Designing a nanobody against a germin-like protein

The target is a germin-like protein from land plants, and the sequence used may cover only one domain of it.

Target sequence: MALLQYPPGTVNPPHTHPRGTELLFIIEGTLEVGLVDTTNKLFTNVLYKGDIFAFPKGLVHFQINNDKYQTVTALAAFSSSNAGLVRLPNTLFNSSAPISDEVLEISFGVSGDVVKALRAQFA

Starting nanobody sequence: QVQLVESGGGLVRTGGSLRLSCAASGSINSDYTMKWYRQAPGLQREWIATISSFGYTGYASSVEGRFTGSRENEETVYLYLNNLEPEDTAVYYCEVMHIFRFETYWGQGTQVTVSS

Folding the sequences together gives this model.
């Protein structure tokens, strides 16, 4: 179980927990959340103080605090003591040995200049 | 699969009190979170209270200290409205959301009117 804080205007970017389902409980504030299932369907919700929401194991999900001033405080519990974390932007654009430009250009259908710009955001 | 009926609304004077009920026609257990919303004429629906599946309650700042939510059993949730003001005039809705599935159900609403 972990205590989480989401400062104003911040996002927890798209990520997965490969080995555990996450249960999120909102202590204070208002948090927007989303997840994408294996059919590429997006589900979103706005969670208020007292809400509980589950992020199924392995599914891509994210949170954003759109409030200008207020920090969101939440508790997270995982179905595993070792749920893991794959933060997708970091994995794709900031792995310790880089994924090649060719792989990223073809995968996203973008030029090398776009790949370079994305990498720069995580350097 | 779950039908919700709100009741207990009515006309009340400023400073008065009401108790709203949300009754479910299906089974709602500890896997559901229950919430109250309200919508005044011409405004967007506003969240006002959450009653979690384990009894934790959260309130919007506009009603904190005046409104109290409670979960009576697996079929009934209450919202106690105290020290009502004309600005509390609205249709009040209950919602249930399954905490593991993306299933939400809404009631049809109950009118609360606070006269000065």
């Amino acid at each position: 179980m972990a205590l989480l804080q989401y400062p104003p205007g911040t996002v927890n970017p798209p990520h997965t927990h490969p080995r555990g389902t996450e249960l999120l409980f909102i202590i204070e504030g208002t948090l927007e959340v989303g997840l994408v299932d294996t059919t590429n369907k997006l589900f979103t919700n706005v969670l208020y103080k007292g809400d509980i929401f589950a992020f199924p194991k392995g599914l891509v999900h994210f949170q954003i605090n759109n409030d200008k001033y207020q920090t969101v405080t939440a508790l997270a519990a995982f179905s595993s003591s070792n749920a893991g974390l794959v933060r997708l932007p970091n994995t794709l654009f900031n792995s310790s040995a880089p994924i090649s430009d060719e792989v990223l250009e073809i995968s996203f259908g973008v030029s090398g200049d776009v790949v370079k710009a994305l990498r720069a955001q995580f350097a | 699969q779950v039908q919700l009926v709100e009741s207990g609304g009515g006309l009340v004077r400023t400073g008065g009190s009401l108790r709203l009920s949300c009754a479910a026609s299906g089974s709602i257990n500890s896997d559901y979170t229950m919430k109250w919303y309200r919508q005044a004429p011409g405004l967007q629906r506003e969240w006002i209270a959450t009653i979690s599946s384990f009894g934790y309650t959260g309130y919007a700042s506009s009603v904190e200290g005046r409104f109290t939510g409670s979960r009576e059993n697996e079929e009934t949730v209450y919202l106690y409205l105290n020290n009502l003001e004309p600005e509390d005039t609205a249709v009040y809705y209950c919602e249930v959301m399954h905490i593991f599935r993306f299933e939400t159900y809404w009631g049809q609403g109950t009118q609360v009117t606070v006269s000065s």

The site is built from strands rich in hydrophobic side chains, including target Phe25, Leu35, Phe43, Ile52 and Phe53, with Tyr48 and Lys49 in a loop and acidic Asp51 nearby. Residues are numbered sequentially along each chain, not by an antibody scheme. Every structure and every statement about binding here is a computational prediction, not a measurement.

At the start, the binder's CDR1 loop supplies Lys35 for a salt bridge to target Asp51, and its framework Tyr37 and Trp47 rest on target Tyr48. Its CDR2 covers target Phe25 and Lys49 through Ile52, while CDR3 lies along target Ile52 through Ala54 and reaches Leu35 and Phe43. All substitutions are in the binder. Each candidate is made from, and compared with, the best so far, called the working design.

What happens when CDR3 receives p.Met97His and p.Phe102Trp?

Result: predicted binding is far stronger. Binder His97 lies against target Phe53, as methionine did. Binder Trp102 keeps phenylalanine's contacts with target Leu35, Phe43 and Phe53, extends to Val33, Gly34, Thr44 and Phe55, and hydrogen-bonds to the Ala54 backbone. A larger ring with an NH donor plausibly suits this hydrophobic patch, though the two effects cannot be separated. Both substitutions enter the working design.

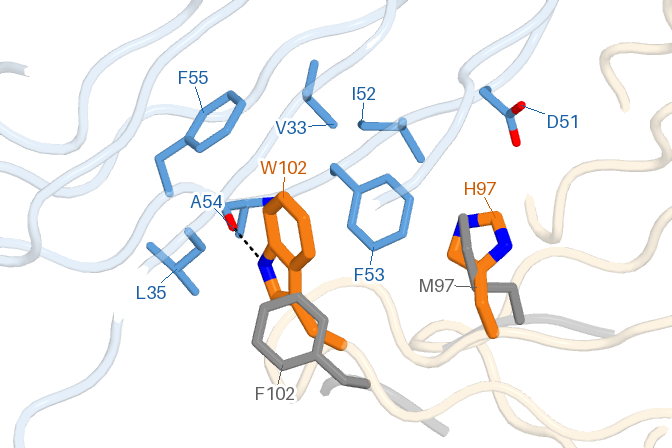
Binder p.Phe102Trp and p.Met97His near target Leu35, Phe53 and Ala54, with old side chains gray, new ones orange and target residues blue. Dashes in these pictures mark polar contacts in a single prediction; the discussion ignores those that don't recur across predictions.

How does p.Thr33Val in CDR1 fare with p.Trp102Phe?

Result: the candidate ranks worse. Binder Val33 settles against target Ile52, which threonine only grazed. Binder Phe102, however, falls back to the smaller patch and has no side-chain donor for target Ala54, a loss that may outweigh the gain.

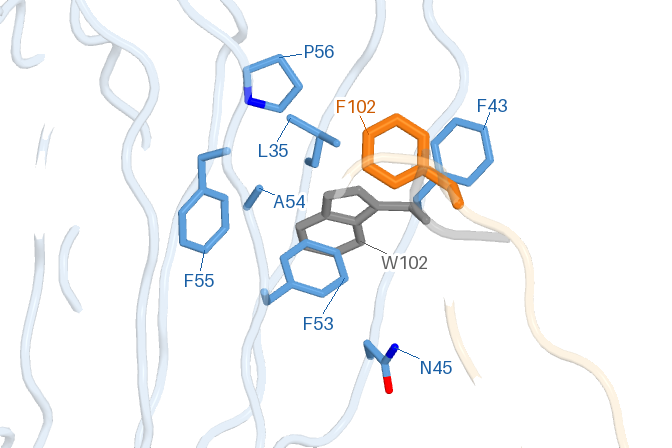
Binder p.Trp102Phe beside target Leu35, Phe43, Phe53 and Ala54.

What if p.Trp102Phe is paired with p.Tyr56Phe in CDR2?

Result: computed binding goes down sharply. Binder Phe102 again gives up reach and the hydrogen bond, and binder Lys35 loses a bond to the target Val46 backbone. Binder Phe56 meets target Phe25, Lys49 and Gly50 just as tyrosine did, so the contacts do not fully explain the size of the drop.

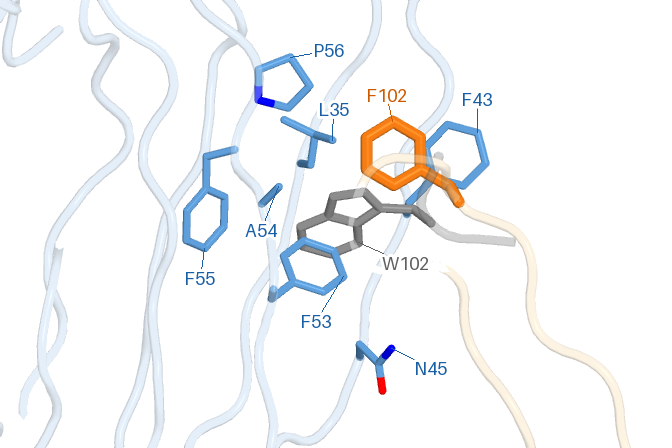
Binder p.Trp102Phe among target Leu35, Phe43, Phe53 and Phe55.

What do p.Ile99Ser and p.Phe100Ser do in CDR3?

Result: predicted binding is weaker. Binder Ser99 keeps the backbone-to-backbone hydrogen bond with target Ala54 and still touches Ile52, but no longer reaches Phe53. Binder Ser100 leaves target Leu23 and only brushes Ala54. Small polar side chains probably cover too little of this nonpolar surface.

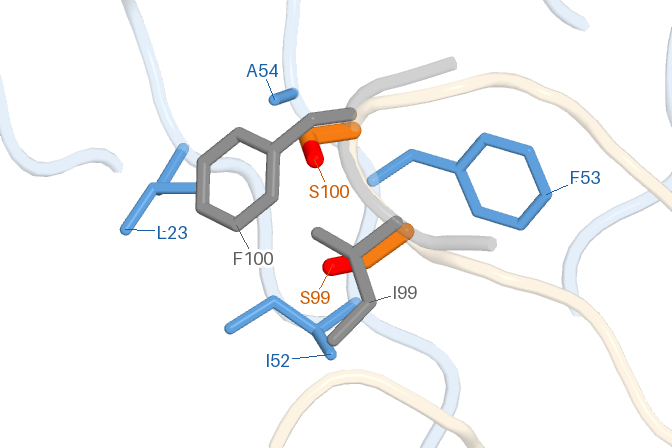
Binder p.Ile99Ser and p.Phe100Ser near target Leu23, Ile52, Phe53 and Ala54.

How does the complex respond to p.Ser52Gln in CDR2 with p.Ile99His?

Result: the pair is predicted to stabilize the complex. Binder Ser52 hardly reached target Gly50, whereas the longer glutamine hydrogen-bonds to that backbone and lies against target Ile52. Binder His99 holds on to target Ile52 and the Ala54 backbone bond but loses Phe53. Binder Phe54 also trades target Phe25 for Ile52. Glutamine's reach is a plausible source of the gain, though it is not tested alone. Both substitutions join the working design.

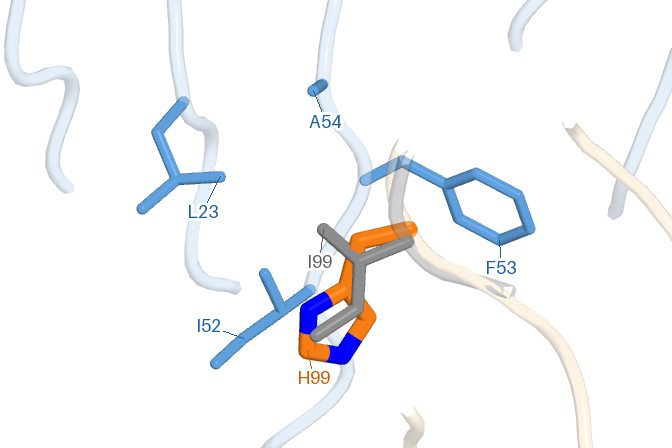
Binder p.Ile99His beside target Leu23, Ile52, Phe53 and Ala54.

What follows from p.Thr33Trp with p.His99Leu?

Result: the candidate ranks far worse. It has no reliable pose, so new contacts cannot be read. Binder Thr33 sat at the edge of target Asp51 and Ile52, where tryptophan may be too bulky. Leucine also replaces the binder histidine that rested on target Ile52.

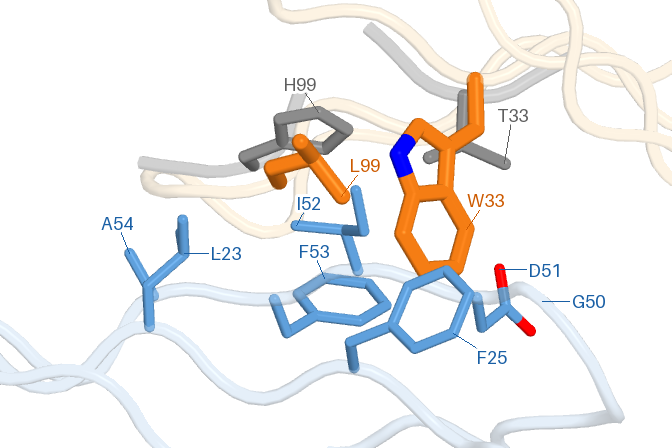
Binder p.Thr33Trp and p.His99Leu, laid onto the working design's pose, near target Asp51, Ile52 and Ala54.

What comes of exchanging aromatics through p.Phe100Trp and p.Trp102Tyr?

Result: predicted binding is about the same, and the working design stays. Binder Trp100 has less contact with target Ala54 than phenylalanine had. Binder Tyr102 covers only target Leu35, Phe43 and Phe53, as Phe102 did, yet keeps a hydrogen bond to the Ala54 backbone. This suggests that a ring with a donor matters more than the breadth of its packing.

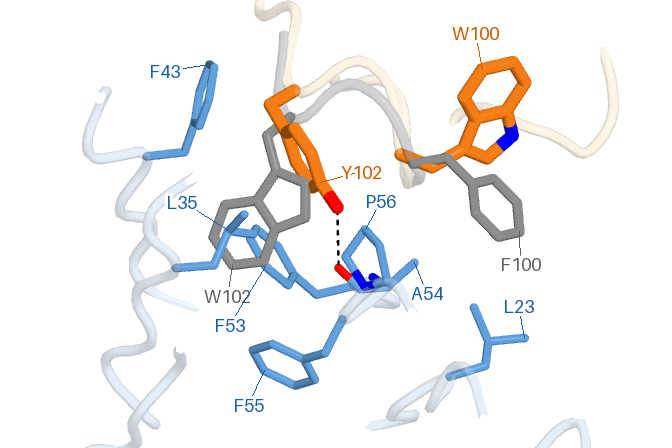
Binder p.Trp102Tyr and p.Phe100Trp near target Leu35, Phe43, Phe53 and Ala54.

How do p.Gln52Met and p.Trp102Leu compare with the working design?

Result: computed binding falls steeply. The placement is too uncertain to assign contacts. Both new side chains are hydrophobic, but neither can donate the hydrogen bonds that binder Gln52 and Trp102 made to the target backbone at Gly50 and Ala54.

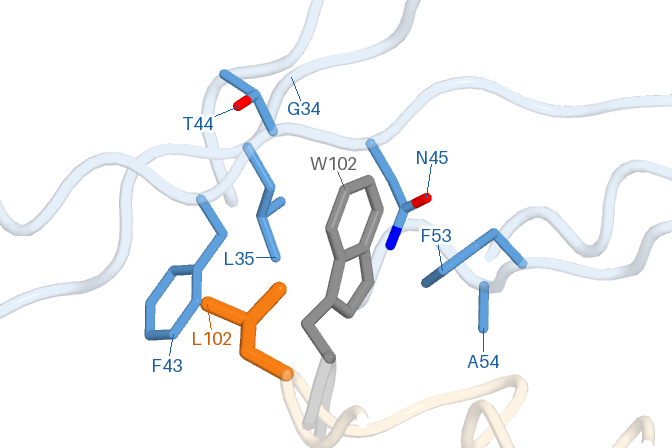
Binder p.Trp102Leu, laid onto the working design's pose, near target Leu35, Phe43 and Phe53.

And p.Gln52Thr with p.Trp102Met?

Result: predicted binding is much weaker. Again no dependable pose emerges. Threonine is polar but may be too short to reach target Gly50, as serine nearly was, and methionine offers the target Phe53 patch neither a ring nor a donor.

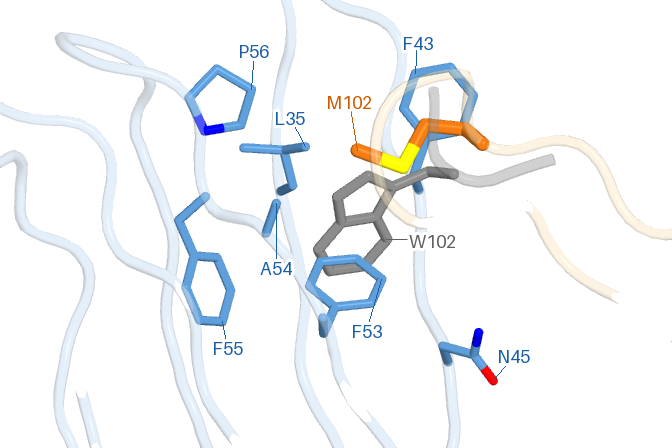
Binder p.Trp102Met with target Leu35, Phe43, Phe53 and Ala54.

What is the effect of p.His97Lys with p.Trp102Phe?

Result: this candidate ranks worse. In the working design, binder His97 hydrogen-bonds to the target Ile52 backbone and leans on Phe53. Lysine exchanges these for a hydrogen bond to target Asn45 and a salt bridge with Asp51. Binder Phe102 loses the same contacts as before, so lysine's own effect is unclear, but the added charge pair does not rescue the combination.

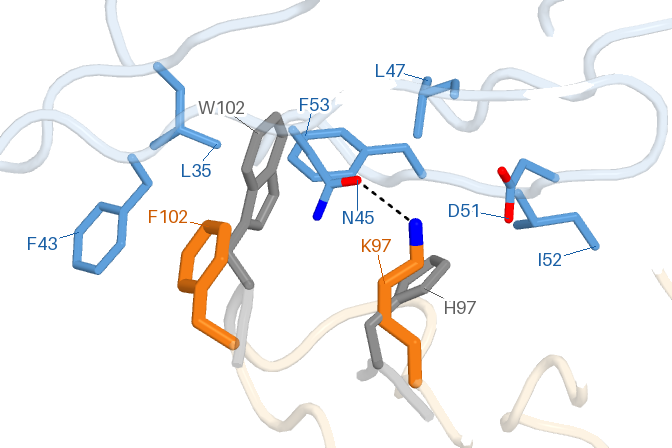
Binder p.Trp102Phe and p.His97Lys near target Phe43, Asn45, Asp51 and Phe53.

Where do p.Tyr56Trp and p.Phe100Val lead?

Result: they are predicted to destabilize the complex greatly. Binder Trp56 keeps target Phe25 but loses Gly50, binder Val100 scarcely meets target Ala54, and binder Trp47 loses target Lys49. The larger ring may sit poorly by this loop, while valine may be too short to replace phenylalanine.

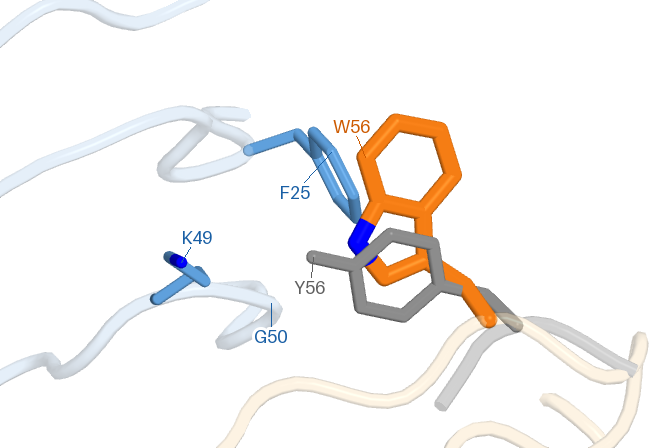
Binder p.Tyr56Trp beside target Phe25, Lys49 and Gly50.

What about p.Gln52Lys with p.His97Met?

Result: the candidate ranks far worse. Its pose is unresolved. Methionine at binder position 97 cannot repeat histidine's bond to the target Ile52 backbone, and lysine puts a charge where neutral glutamine lay against that hydrophobic residue. Either could contribute.

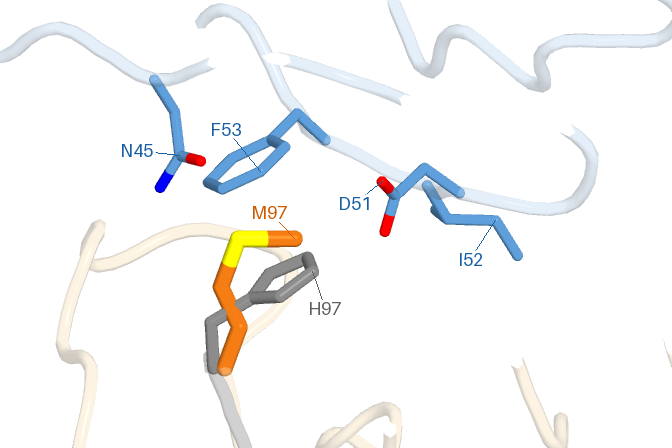
Binder p.His97Met, laid onto the working design's pose, near target Asp51, Ile52 and Phe53.

How do p.Thr33Ile and the CDR2 substitution p.Thr50Ser play out?

Result: computed binding goes down by a wide margin. No trustworthy pose is found. Binder Thr50 hydrogen-bonded to the target Lys49 backbone and rested on Gly50, and serine lacks the methyl that may steady this fit. Isoleucine adds nonpolar bulk near target Asp51. The cause remains uncertain.

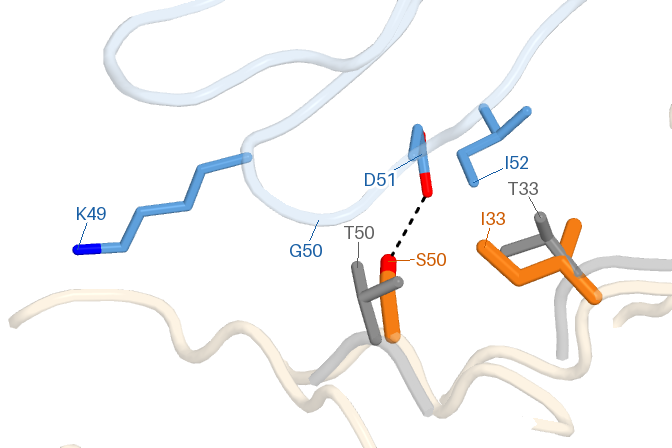
Binder p.Thr50Ser and p.Thr33Ile near target Lys49, Gly50, Asp51 and Ile52.

What happens with p.Thr50Asp and p.Phe54Met, both in CDR2?

Result: predicted binding is far weaker. The model cannot place the binder with confidence. Aspartate would bring a negative charge close to target Asp51 and cannot act as a donor like threonine's hydroxyl. Methionine also removes the binder ring that covered target Ile52.

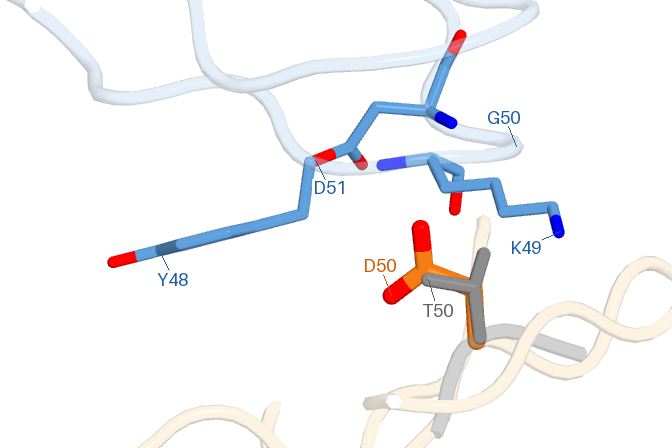
Binder p.Thr50Asp, laid onto the working design's pose, near target Lys49, Gly50 and Asp51.

How do the same positions respond to p.Thr50Ser and p.Phe54Ile?

Result: the candidate ranks worse. Binder Ser50 hydrogen-bonds to target Asp51 in place of the Lys49 backbone and no longer rests on Gly50. Binder Ile54 makes no lasting contact with the target, suggesting that hydrophobicity without phenylalanine's reach is not enough.

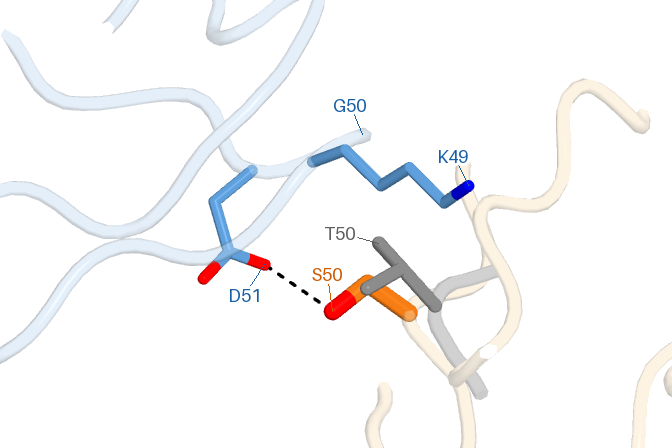
Binder p.Thr50Ser beside target Lys49, Gly50 and Asp51.

What do two asparagines, p.Gln52Asn and p.Tyr56Asn, bring?

Result: computed binding drops heavily. There is no credible pose to inspect. At binder position 52 the amide survives but on a shorter arm, perhaps out of reach of target Gly50. At binder position 56, the ring that lay against target Phe25 is gone.

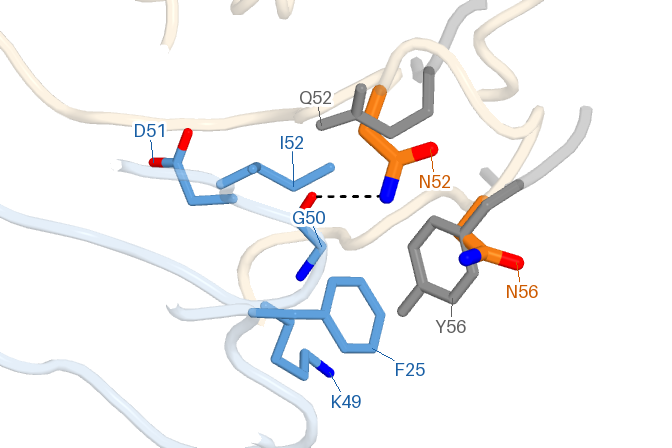
Binder p.Gln52Asn and p.Tyr56Asn near target Phe25, Gly50 and Ile52.

How does p.Tyr59Trp in CDR2 combine with p.Phe100Gly?

Result: the pair is predicted to destabilize the complex severely. The binding position is uncertain. Binder Tyr59 only skimmed target Lys49, so its contacts explain little. Glycine removes the side chain that covered target Ala54 and may make CDR3 more flexible.

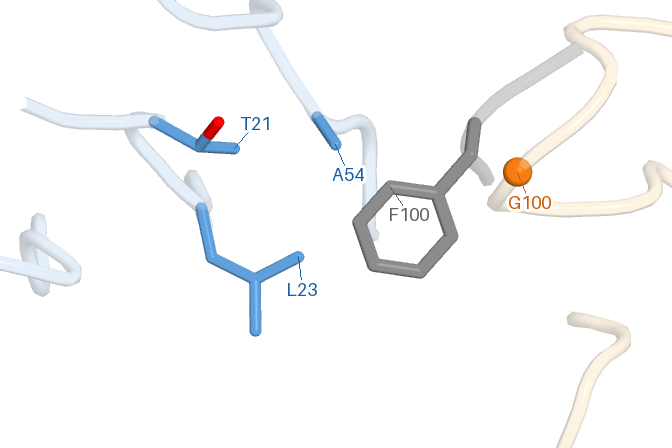
Binder p.Phe100Gly, laid onto the working design's pose, near target Thr21, Leu23 and Ala54.

What results from p.His97Leu with p.Arg101Pro in CDR3?

Result: predicted binding is much weaker. No clear pose forms. Leucine cannot make histidine's hydrogen bond to the target Ile52 backbone. Binder Arg101 had only marginal contact with target Phe43, but proline restricts the backbone and could distort the loop next to binder Trp102.

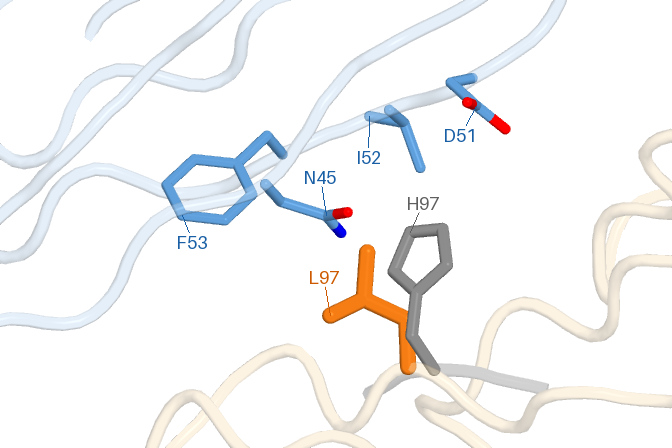
Binder p.His97Leu near target Asn45, Asp51, Ile52 and Phe53.

What happens when p.Phe54Asn accompanies p.His99Ile?

Result: the candidate ranks far worse. Binder Ile99 regains target Phe53 and keeps both Ile52 and the Ala54 backbone bond, whereas binder Asn54 has no stable hold on the target. Since isoleucine served in an earlier working design, losing the ring over target Ile52 is the likelier cause.

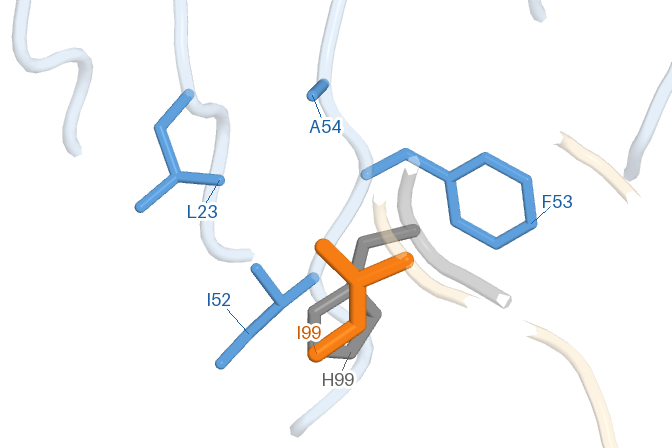
Binder p.His99Ile beside target Leu23, Ile52, Phe53 and Ala54.

The best design overall carries p.Ser52Gln, p.Met97His, p.Ile99His and p.Phe102Trp. It ranks far better than the start, although its predicted interface is only moderately confident.

Final nanobody sequence: QVQLVESGGGLVRTGGSLRLSCAASGSINSDYTMKWYRQAPGLQREWIATIQSFGYTGYASSVEGRFTGSRENEETVYLYLNNLEPEDTAVYYCEVHHHFRWETYWGQGTQVTVSS

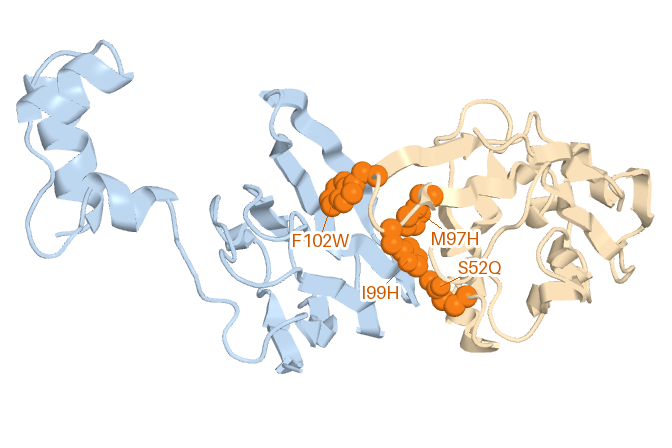
The whole final complex, with the target pale blue, the binder pale orange and side chains that differ from the start as orange spheres.

The predictions favor a binder that covers this target's hydrophobic strands while hydrogen-bonding to their exposed backbone. Because substitutions come in pairs, each preference is an inference. The clearest is at binder position 102: an aromatic ring with a donor, tryptophan or apparently tyrosine, that lies on target Leu35, Phe43 and Phe53 and bonds to Ala54. Binder Thr50, Gln52 and His97 supply neutral polar groups at the right reach for the target backbone at Lys49, Gly50 and Ile52, respectively. Binder position 99 bonds through its own backbone and accepts histidine or isoleucine.

Around these, the predictions favor binder Phe54 over target Ile52, Tyr56 against target Phe25, and a large ring at binder position 100 by target Ala54. The salt bridge from binder Lys35 and the framework contacts of Tyr37 and Trp47 remain, but those positions are never varied. The predictions argue against removing the donor at binder positions 52, 97 or 102, shortening Gln52, replacing interface rings with small side chains, crowding position 33, and placing an acid beside target Asp51.